The target was the TonB C-terminal domain-containing protein from Sphingomonadales.

Target sequence: MRVLMVLLGLAGAAPATAATTWPEAASGALRAAQAMPRSAVVRHATCVARVRVAVDGNGLITRYDIVKPCAEPILTRSTDELFFKVGQLPPPPARRPASLEIEVRWPPKG

Starting binder: NEEEPPTAAEALDELREIFEIAEREGGEEEALEALRRLRLPGFELQGLRAILFYIIDAIEDDDPEEAERLRREFRRALRERRAAQ

Structure prediction before any mutation:
Amino acid sequence: MRVLMVLLGLAGAAPATAATTWPEAASGALRAAQAMPRSAVVRHATCVARVRVAVDGNGLITRYDIVKPCAEPILTRSTDELFFKVGQLPPPPARRPASLEIEVRWPPKG
Amino acid sequence: NEEEPPTAAEALDELREIFEIAEREGGEEEALEALRRLRLPGFELQGLRAILFYIIDAIEDDDPEEAERLRREFRRALRERRAAQ
């Protein structure tokens, strides 16, 4: 069974709201791609990871740094997976390279 | 004061090196750290970066069948990218 990587959000990805800011759009795209690992669900693990993300003018994630990791290692690893799986965020304003600090909440609810 | 991004050829060499680190016994953590620090020059290499993460993940999950499947996928994708250079 091949693992298929999804470069864009799934059908029914995070809805765009009127006047959505770039940080809000980026957070929504990440949240739409989050999936709780089963073992974390069983243990009722939670986390708010803090990540600094750099993108190019097209939104490609060029680099990221987990500045506040999760106490549960599996959730820190899920945060790594999220960024490698998504790979690209919505284009930043004026299509200029940008960075932002994002909270990645486990479980994804908000 | 941002660093200049690597060229595609340089990034492909870095990806191959990370792949080789991940093949070594106990190299998973070193490979993941190198992958986190890798700067991508363009979208065309995102797939290779993602496959490398999933190789590391499969090794750490003690899933050798999946790891080998993903290694084959990585080698094929790397050849295709180099041919496109």

Every structure and binding outcome here was predicted by computation, and none was measured.

## Mutant 1

The binder's leucine 35 went to phenylalanine and its isoleucine 51 to leucine. Leu35, in helix 2, had rested against target Phe84, while Ile51, in helix 3, had no steady target contact. With these changes, predicted affinity fell sharply, and the starting design remained the incumbent. The binder could not be placed reliably. A larger ring may have crowded Phe84, though either change could have been responsible.

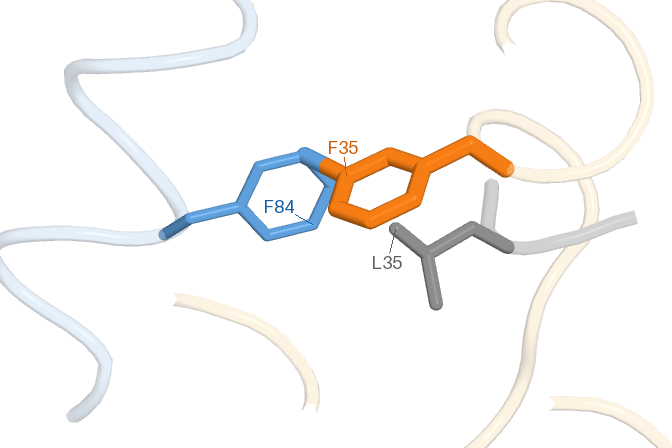
Leucine 35 to phenylalanine, with the old side chain in gray, the new one in orange and target Phe84 in blue. Dashes in these pictures mark polar contacts in a single prediction; a bond that most other predictions lack is treated as absent in the text.

## Mutant 2

Alanine 8 went to proline in helix 1, and glycine 42 to arginine in the loop before helix 3. Ala8 had no steady target contact, and Gly42 only grazed target Leu60. The predicted consequence was better binding, making this the incumbent. Neither new residue gained a contact, but binder Leu32 now met target Arg77, and binder Arg39 met target Arg63. Binder Arg36 also came near the like-charged Arg77. Any benefit seems to have been indirect.

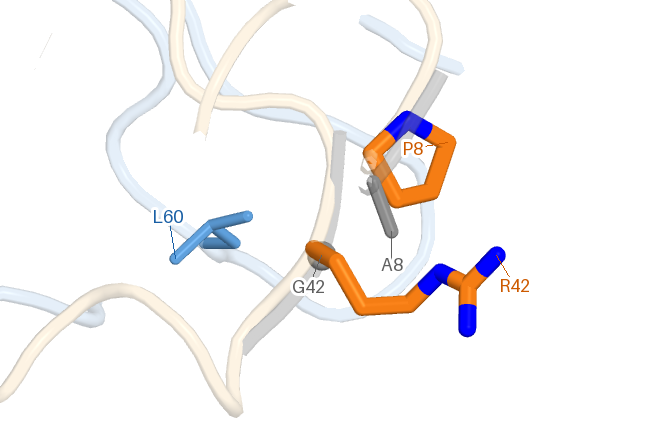
Glycine 42 to arginine and alanine 8 to proline, with target Leu60.

## Mutant 3

Arginine 36 went to glutamine and arginine 49 to tyrosine. Arg36, in helix 2, had formed a salt bridge with target Asp80. Arg49, in helix 3, had hydrogen-bonded to the backbone of target Ile61 and leaned on target Phe84. The mutant was predicted to be strongly affinity-lowering, with no dependable binding mode. Glutamine lacks the bridge's positive charge, and tyrosine probably could not reproduce arginine's backbone bond.

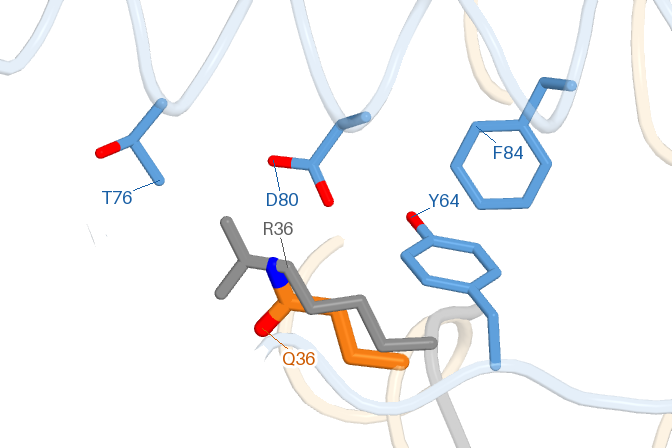
Arginine 36 to glutamine, overlaid on the incumbent's pose, with target Tyr64, Thr76, Asp80 and Phe84.

## Mutant 4

Arginine 42 went to tyrosine and, in helix 3, alanine 50 to valine and glutamate 60 to tyrosine. The old residues had, respectively, brushed target Leu60, brushed target Phe84 and salt-bridged target Arg77. Where these changes were made, predicted affinity dropped.

Binder Tyr42 still only skimmed the target, while Val50 packed against target Phe84 and Tyr60 against target Arg77. The salt bridge was gone, as was the packing of binder Leu40 on target Leu60 and binder Phe43 on target Gln88. Those losses probably outweighed the new packing.

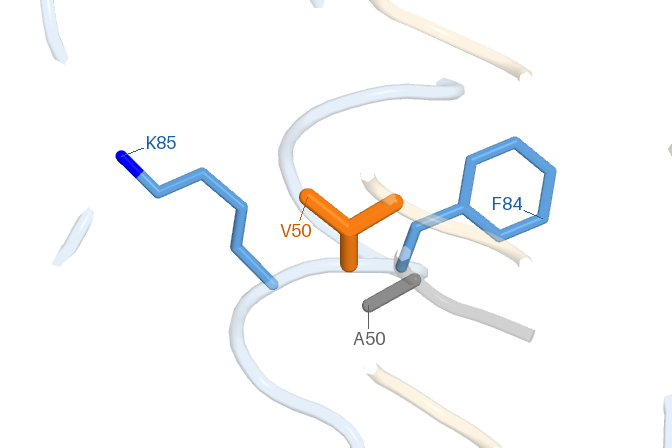
Alanine 50 to valine, with target Phe84 and Lys85.

## Mutant 5

Leucine 40 went to phenylalanine, phenylalanine 43 to arginine and tyrosine 54 to arginine. Loop residue Leu40 had touched target Leu60 and shared a backbone hydrogen bond with target Thr62. In helix 3, Phe43 had covered target Leu60 and Gln88, and Tyr54 had hydrogen-bonded to target Glu81. Modelled binding became far worse, and no credible complex emerged. Arg54 might have paired with Glu81, but any such benefit apparently could not offset the disruption.

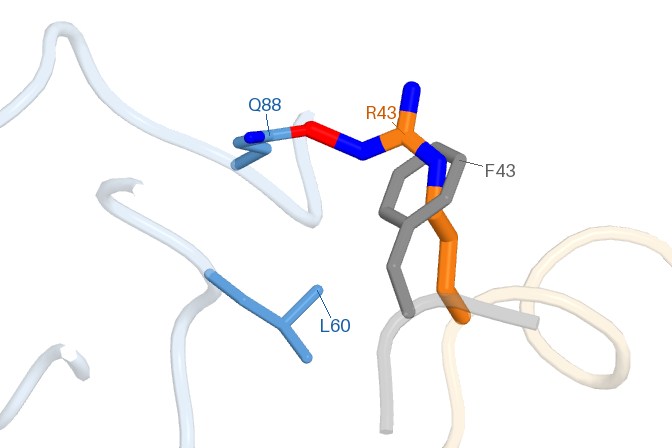
Phenylalanine 43 to arginine, with target Leu60 and Gln88.

## Mutant 6

Leucine 32 went to lysine, alongside leucine 40 to phenylalanine. Leu32, in helix 2, had lain against target Arg77, and Leu40 had engaged target Leu60 and Thr62. The prediction marked this pair as heavily affinity-lowering and left the binder's position uncertain. Lysine may have repelled Arg77, and phenylalanine may have been too bulky for the loop.

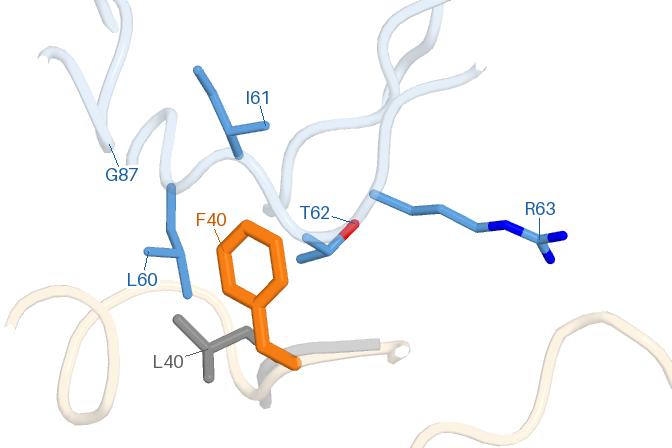
Leucine 40 to phenylalanine, overlaid on the incumbent's pose, with target Leu60, Ile61, Thr62 and Arg63.

## Mutant 7

Proline 41 went to serine, phenylalanine 53 to serine and glutamate 60 to arginine. Pro41 had grazed target Leu60 from the loop. In helix 3, Phe53 had spanned target Arg77, Asp80, Glu81 and Phe84, and Glu60 had paired with target Arg77. With all three in place, expected affinity plunged, and no reliable arrangement was found. Removing a central ring and facing Arg77 with a positive charge were both plausible causes.

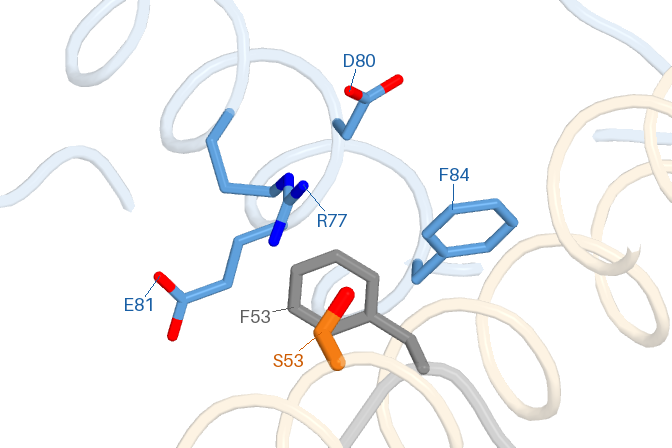
Phenylalanine 53 to serine, overlaid on the incumbent's pose, with target Arg77, Asp80, Glu81 and Phe84.

## Mutant 8

Leucine 35 went to isoleucine, phenylalanine 53 to tryptophan and glutamate 60 to glycine. All had faced the target helix, with Leu35 at its Phe84, Glu60 at its Arg77 and Phe53 spanning both. The result was much poorer predicted binding. Ile35 and Gly60 made no steady contact, Trp53 kept only target Phe84, and binder Leu32 left target Arg77. Side-chain shape seemed to matter here as well as hydrophobicity, though the lost salt bridge may also have contributed.

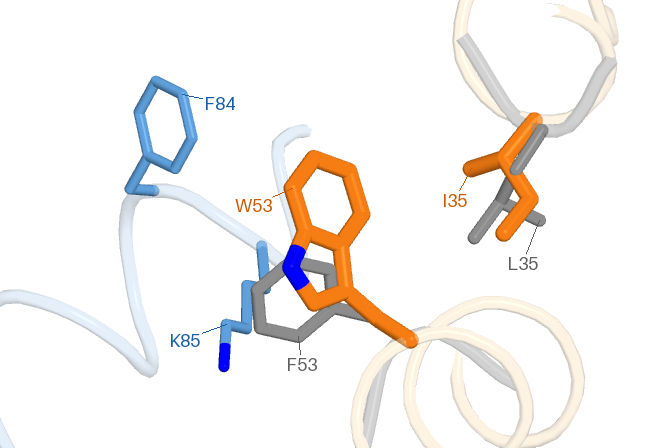
Phenylalanine 53 to tryptophan and leucine 35 to isoleucine, with the old binder overlaid on the new pose beside target Phe84 and Lys85.

## Mutant 9

Arginine 36 went to tyrosine and arginine 39 to serine. Arg36 had bridged to target Asp80 while sitting near target Arg77, and loop residue Arg39 had lain against target Arg63. This mutant was computed to be strongly affinity-lowering, with no trustworthy placement. Relieving like-charge neighbors apparently did not repay the loss of a salt bridge and packing.

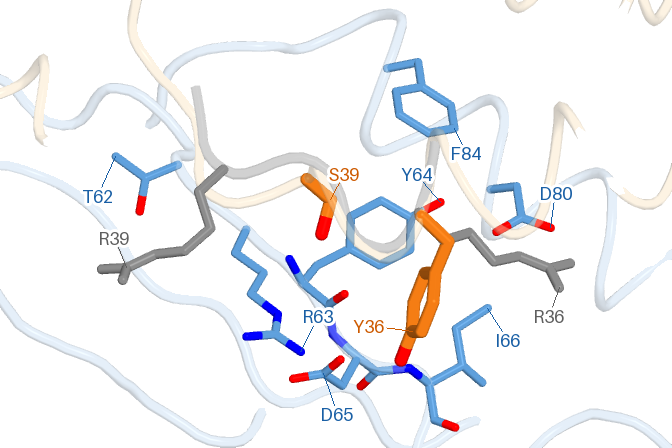
Arginine 36 to tyrosine and arginine 39 to serine, overlaid on the incumbent's pose, with target Arg63, Tyr64, Asp80 and Phe84.

## Mutant 10

Arginine 36 went to methionine and tyrosine 54 to tryptophan. Their polar partners had been target Asp80 and Glu81, respectively. Where both were changed, modelled affinity fell steeply, and the complex was poorly defined. Methionine has no charge and tryptophan no hydroxyl, so both target acids probably lost a suitable partner.

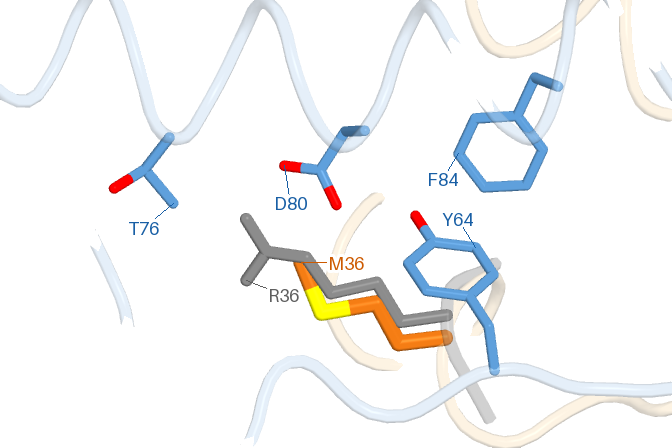
Arginine 36 to methionine, overlaid on the incumbent's pose, with target Tyr64, Thr76, Asp80 and Phe84.

## Mutant 11

Arginine 36 went to alanine, phenylalanine 43 to glutamate and glutamate 60 to aspartate. Arg36 and Glu60 had bridged to target Asp80 and Arg77, while Phe43 had touched target Leu60 and Gln88. Predicted binding worsened greatly, without a convincing bound structure. Alanine's inability to pair with Asp80 was one likely cost, but the three effects could not be separated.

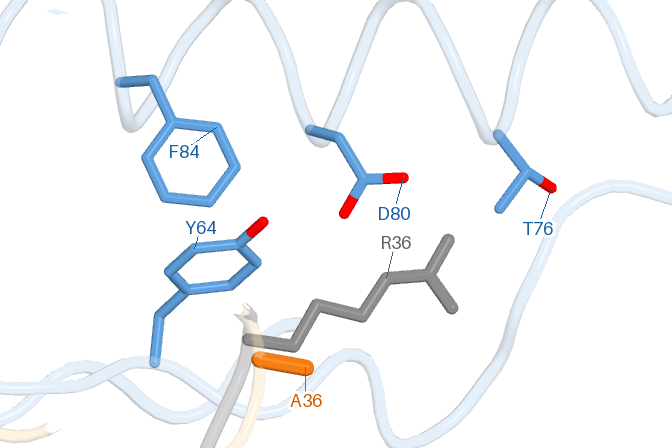
Arginine 36 to alanine, overlaid on the incumbent's pose, with target Tyr64, Thr76, Asp80 and Phe84.

## Mutant 12

Phenylalanine 43 went to tyrosine, alanine 50 to leucine and phenylalanine 53 to arginine. Phe43 had met target Leu60 and Gln88, Ala50 had skimmed target Phe84, and Phe53 had lain across the target helix. The combination came out as severely affinity-lowering in the prediction, with no settled orientation. Extra bulk and charge around Phe84 may have spoiled the fit.

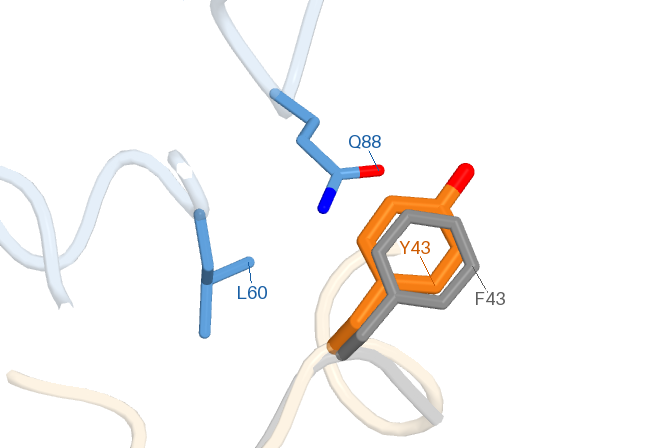
Phenylalanine 43 to tyrosine, overlaid on the incumbent's pose, with target Leu60 and Gln88.

## Mutant 13

Still on the background of mutant 2, arginine 16 went to glutamine, arginine 42 to serine and phenylalanine 43 to proline. Arg16, in helix 1, had no steady target contact, Arg42 had grazed target Leu60, and Phe43 had covered target Leu60 and Gln88. With these changes, predicted affinity climbed substantially, and this became the incumbent.

Gln16 had no steady contact either, Ser42 still grazed Leu60, and Pro43 packed against Leu60 alone. Binder Arg36 gained packing and a backbone-to-backbone hydrogen bond with target Tyr64, and no longer sat near target Arg77. Binder Leu32 moved from Arg77 to target Asp80, while binder Gln46 lost its bond to the backbone of target Phe84. Proline often suits the start of a helix and may have helped seat the adjoining loop, but no change was tested alone.

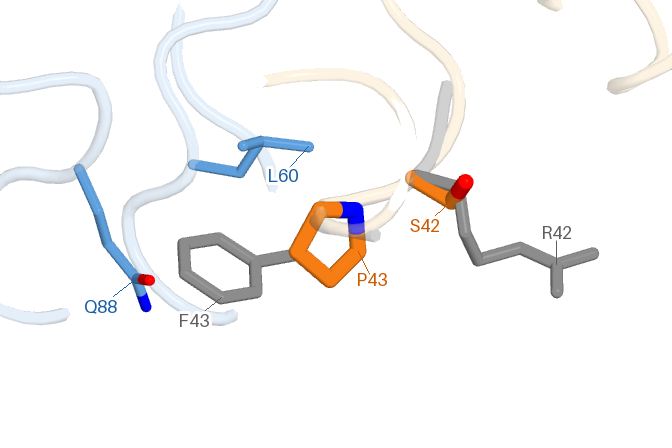
Phenylalanine 43 to proline and arginine 42 to serine, with target Leu60 and Gln88.

## Mutant 14

Proline 41 went to leucine and arginine 49 to valine. Pro41 had lightly touched target Leu60, and Arg49 had reached target Phe84 and the backbone of target Ile61. The expected consequence was far weaker binding than the new incumbent's, and the binder found no reliable seat. Valine's side chain cannot donate that hydrogen bond, and removing proline may have loosened the loop.

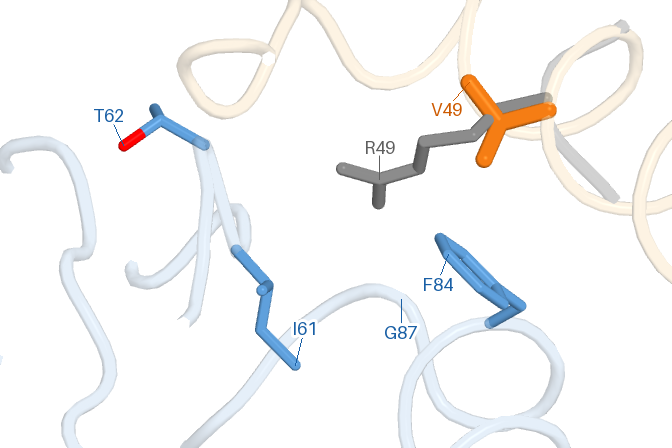
Arginine 49 to valine, overlaid on the incumbent's pose, with target Ile61, Thr62, Phe84 and Gly87.

## Mutant 15

Leucine 40 went to valine and tyrosine 54 to phenylalanine. Leu40 had packed against target Leu60 and Thr62, bonding to the latter's backbone, and Tyr54 had hydrogen-bonded to target Glu81. The pair was predicted to be strongly affinity-lowering.

Both replacements merely brushed their partners, and both hydrogen bonds disappeared. Binder Arg36 lost its backbone bond to target Tyr64 and binder Leu32 left target Asp80, although binder Gln46 regained its bond to target Phe84. Even conservative trimming apparently loosened the wider interface.

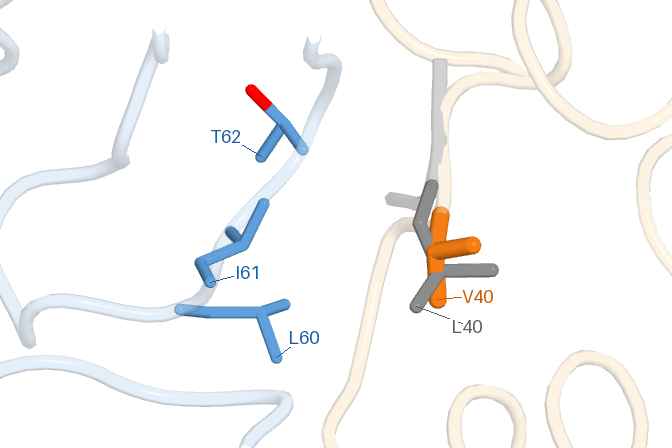
Leucine 40 to valine, with target Leu60, Ile61 and Thr62.

## Mutant 16

Leucine 35 went to valine and arginine 36 to tyrosine. Leu35 had touched target Phe84, and Arg36 had engaged target Tyr64, Ile66 and Asp80. Where these changes were made, computed affinity sank sharply, leaving no well-defined complex. Valine may have been too short to reach Phe84, and tyrosine could not supply the salt bridge.

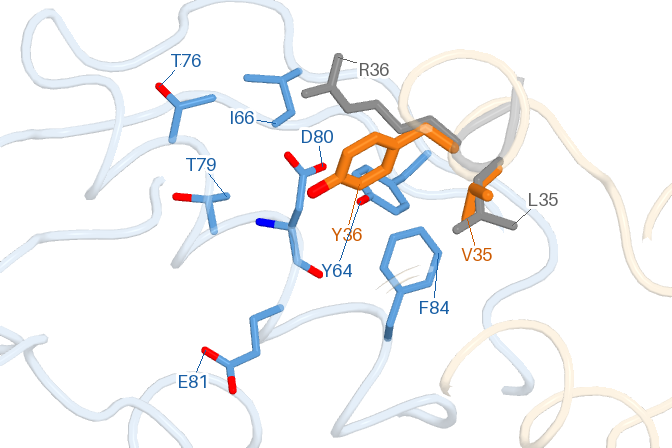
Arginine 36 to tyrosine and leucine 35 to valine, overlaid on the incumbent's pose, with target Tyr64, Ile66, Asp80 and Phe84.

## Mutant 17

Proline 43 went to leucine and phenylalanine 53 to proline. Pro43 had rested on target Leu60, and Phe53 on target Arg77, Asp80, Glu81 and Phe84. Modelled binding deteriorated greatly.

The binder shifted, with Leu43 reaching target Leu60 and Gln88, and Pro53 meeting target Glu81, Phe84 and Lys85. Binder Arg36 lost its backbone bond to target Tyr64, and binder Arg39 left target Arg63. Proline tends to distort the middle of a helix, which may explain the shift.

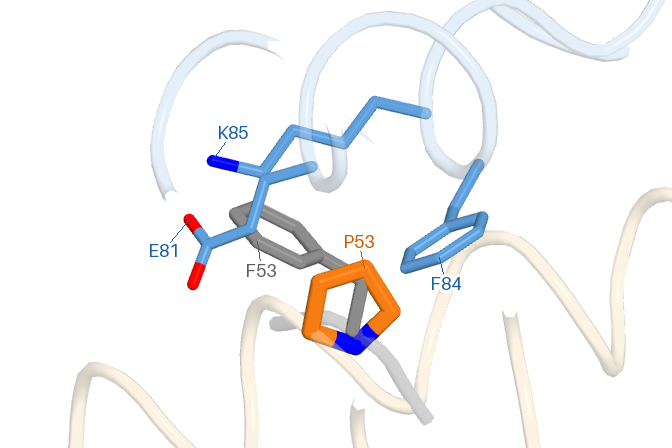
Phenylalanine 53 to proline, with the old binder overlaid on the new pose beside target Glu81, Phe84 and Lys85.

## Mutant 18

Leucine 38 went to valine, aspartate 61 to asparagine and arginine 75 to lysine. Loop residue Leu38 had skimmed target Thr62 and Arg63, Asp61 in helix 3 had salt-bridged target Arg77, and Arg75 in helix 4 had no steady target contact. The prediction classed this mutant as heavily affinity-lowering.

Val38 kept the light contacts, while Asn61 and Lys75 had no steady partner. Binder Asp57 stopped packing against target Arg77, and binder Leu40 against target Leu60 and Thr62. The lost charge and a disturbed loop may both have contributed.

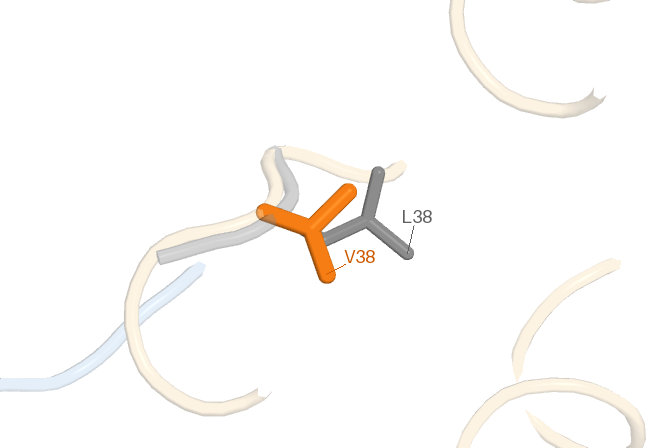
Leucine 38 to valine, with no target residue near enough to draw.

## Mutant 19

Leucine 40 went to serine and arginine 49 to phenylalanine. Leu40 had held target Leu60 and Thr62, and Arg49 had contacted target Ile61 and Phe84. With both changed, predicted affinity fell far below the incumbent's, and the binding mode was unresolved. Losing leucine's nonpolar bulk and arginine's hydrogen bond probably released the target loop.

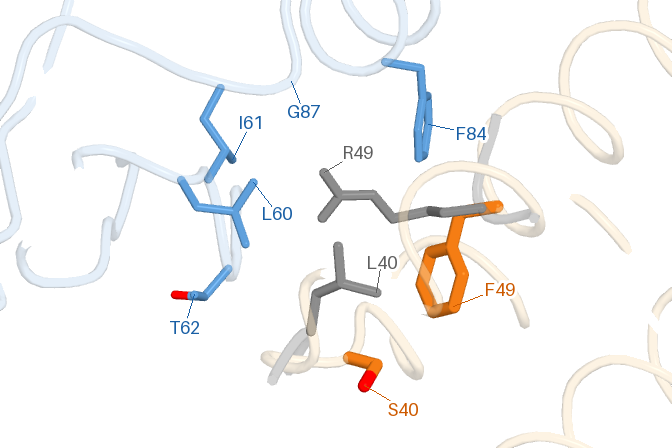
Leucine 40 to serine and arginine 49 to phenylalanine, with target Leu60, Ile61, Thr62 and Phe84.

## What the predictions favored

The best design was mutant 13, which differed from the start by Pro8, Gln16, Ser42 and Pro43. It was predicted to bind far better than the starting binder, through a confidently modelled interface.

Final binder: NEEEPPTPAEALDELQEIFEIAEREGGEEEALEALRRLRLPSPELQGLRAILFYIIDAIEDDDPEEAERLRREFRRALRERRAAQ

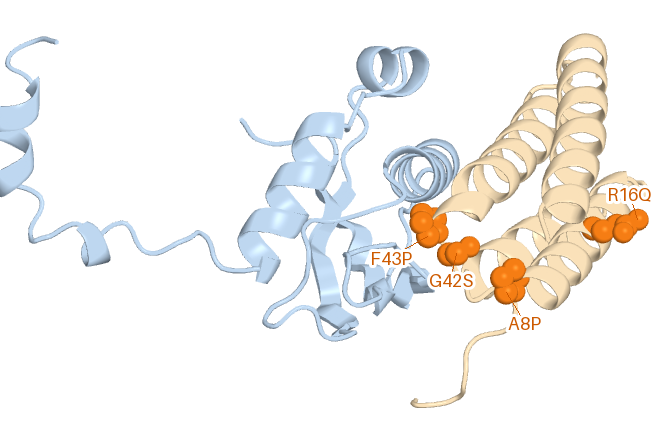
The final complex, with the target pale blue, the binder pale orange and side chains that differ from the start as orange spheres.

Against the target helix, the predictions favored nonpolar packing flanked by polar partners. Binder Leu35 and Phe53 covered target Phe84, and binder Leu32 lay against target Asp80. Binder Arg36 supplied a positive charge for Asp80, binder Tyr54 a hydrogen bond for target Glu81, and binder Asp57 and Asp61 negative charges for target Arg77.

Along the target's loop and strand, they favored backbone recognition, with binder Arg49, Leu40 and Arg36 hydrogen-bonded to target Ile61, Thr62 and Tyr64, respectively. Binder Leu40, Pro43 and Gln46 packed around target Leu60.

Most changes came in groups, so individual blame remained an inference. Still, both predicted gains left binder Leu35, Arg36, Leu40, Arg49, Phe53 and Tyr54 intact, and every mutant that altered one was predicted to bind far worse. The predictions favored keeping those side chains and exploring around the start of helix 3, while avoiding lost salt bridges, resized interface leucines and proline in mid-helix.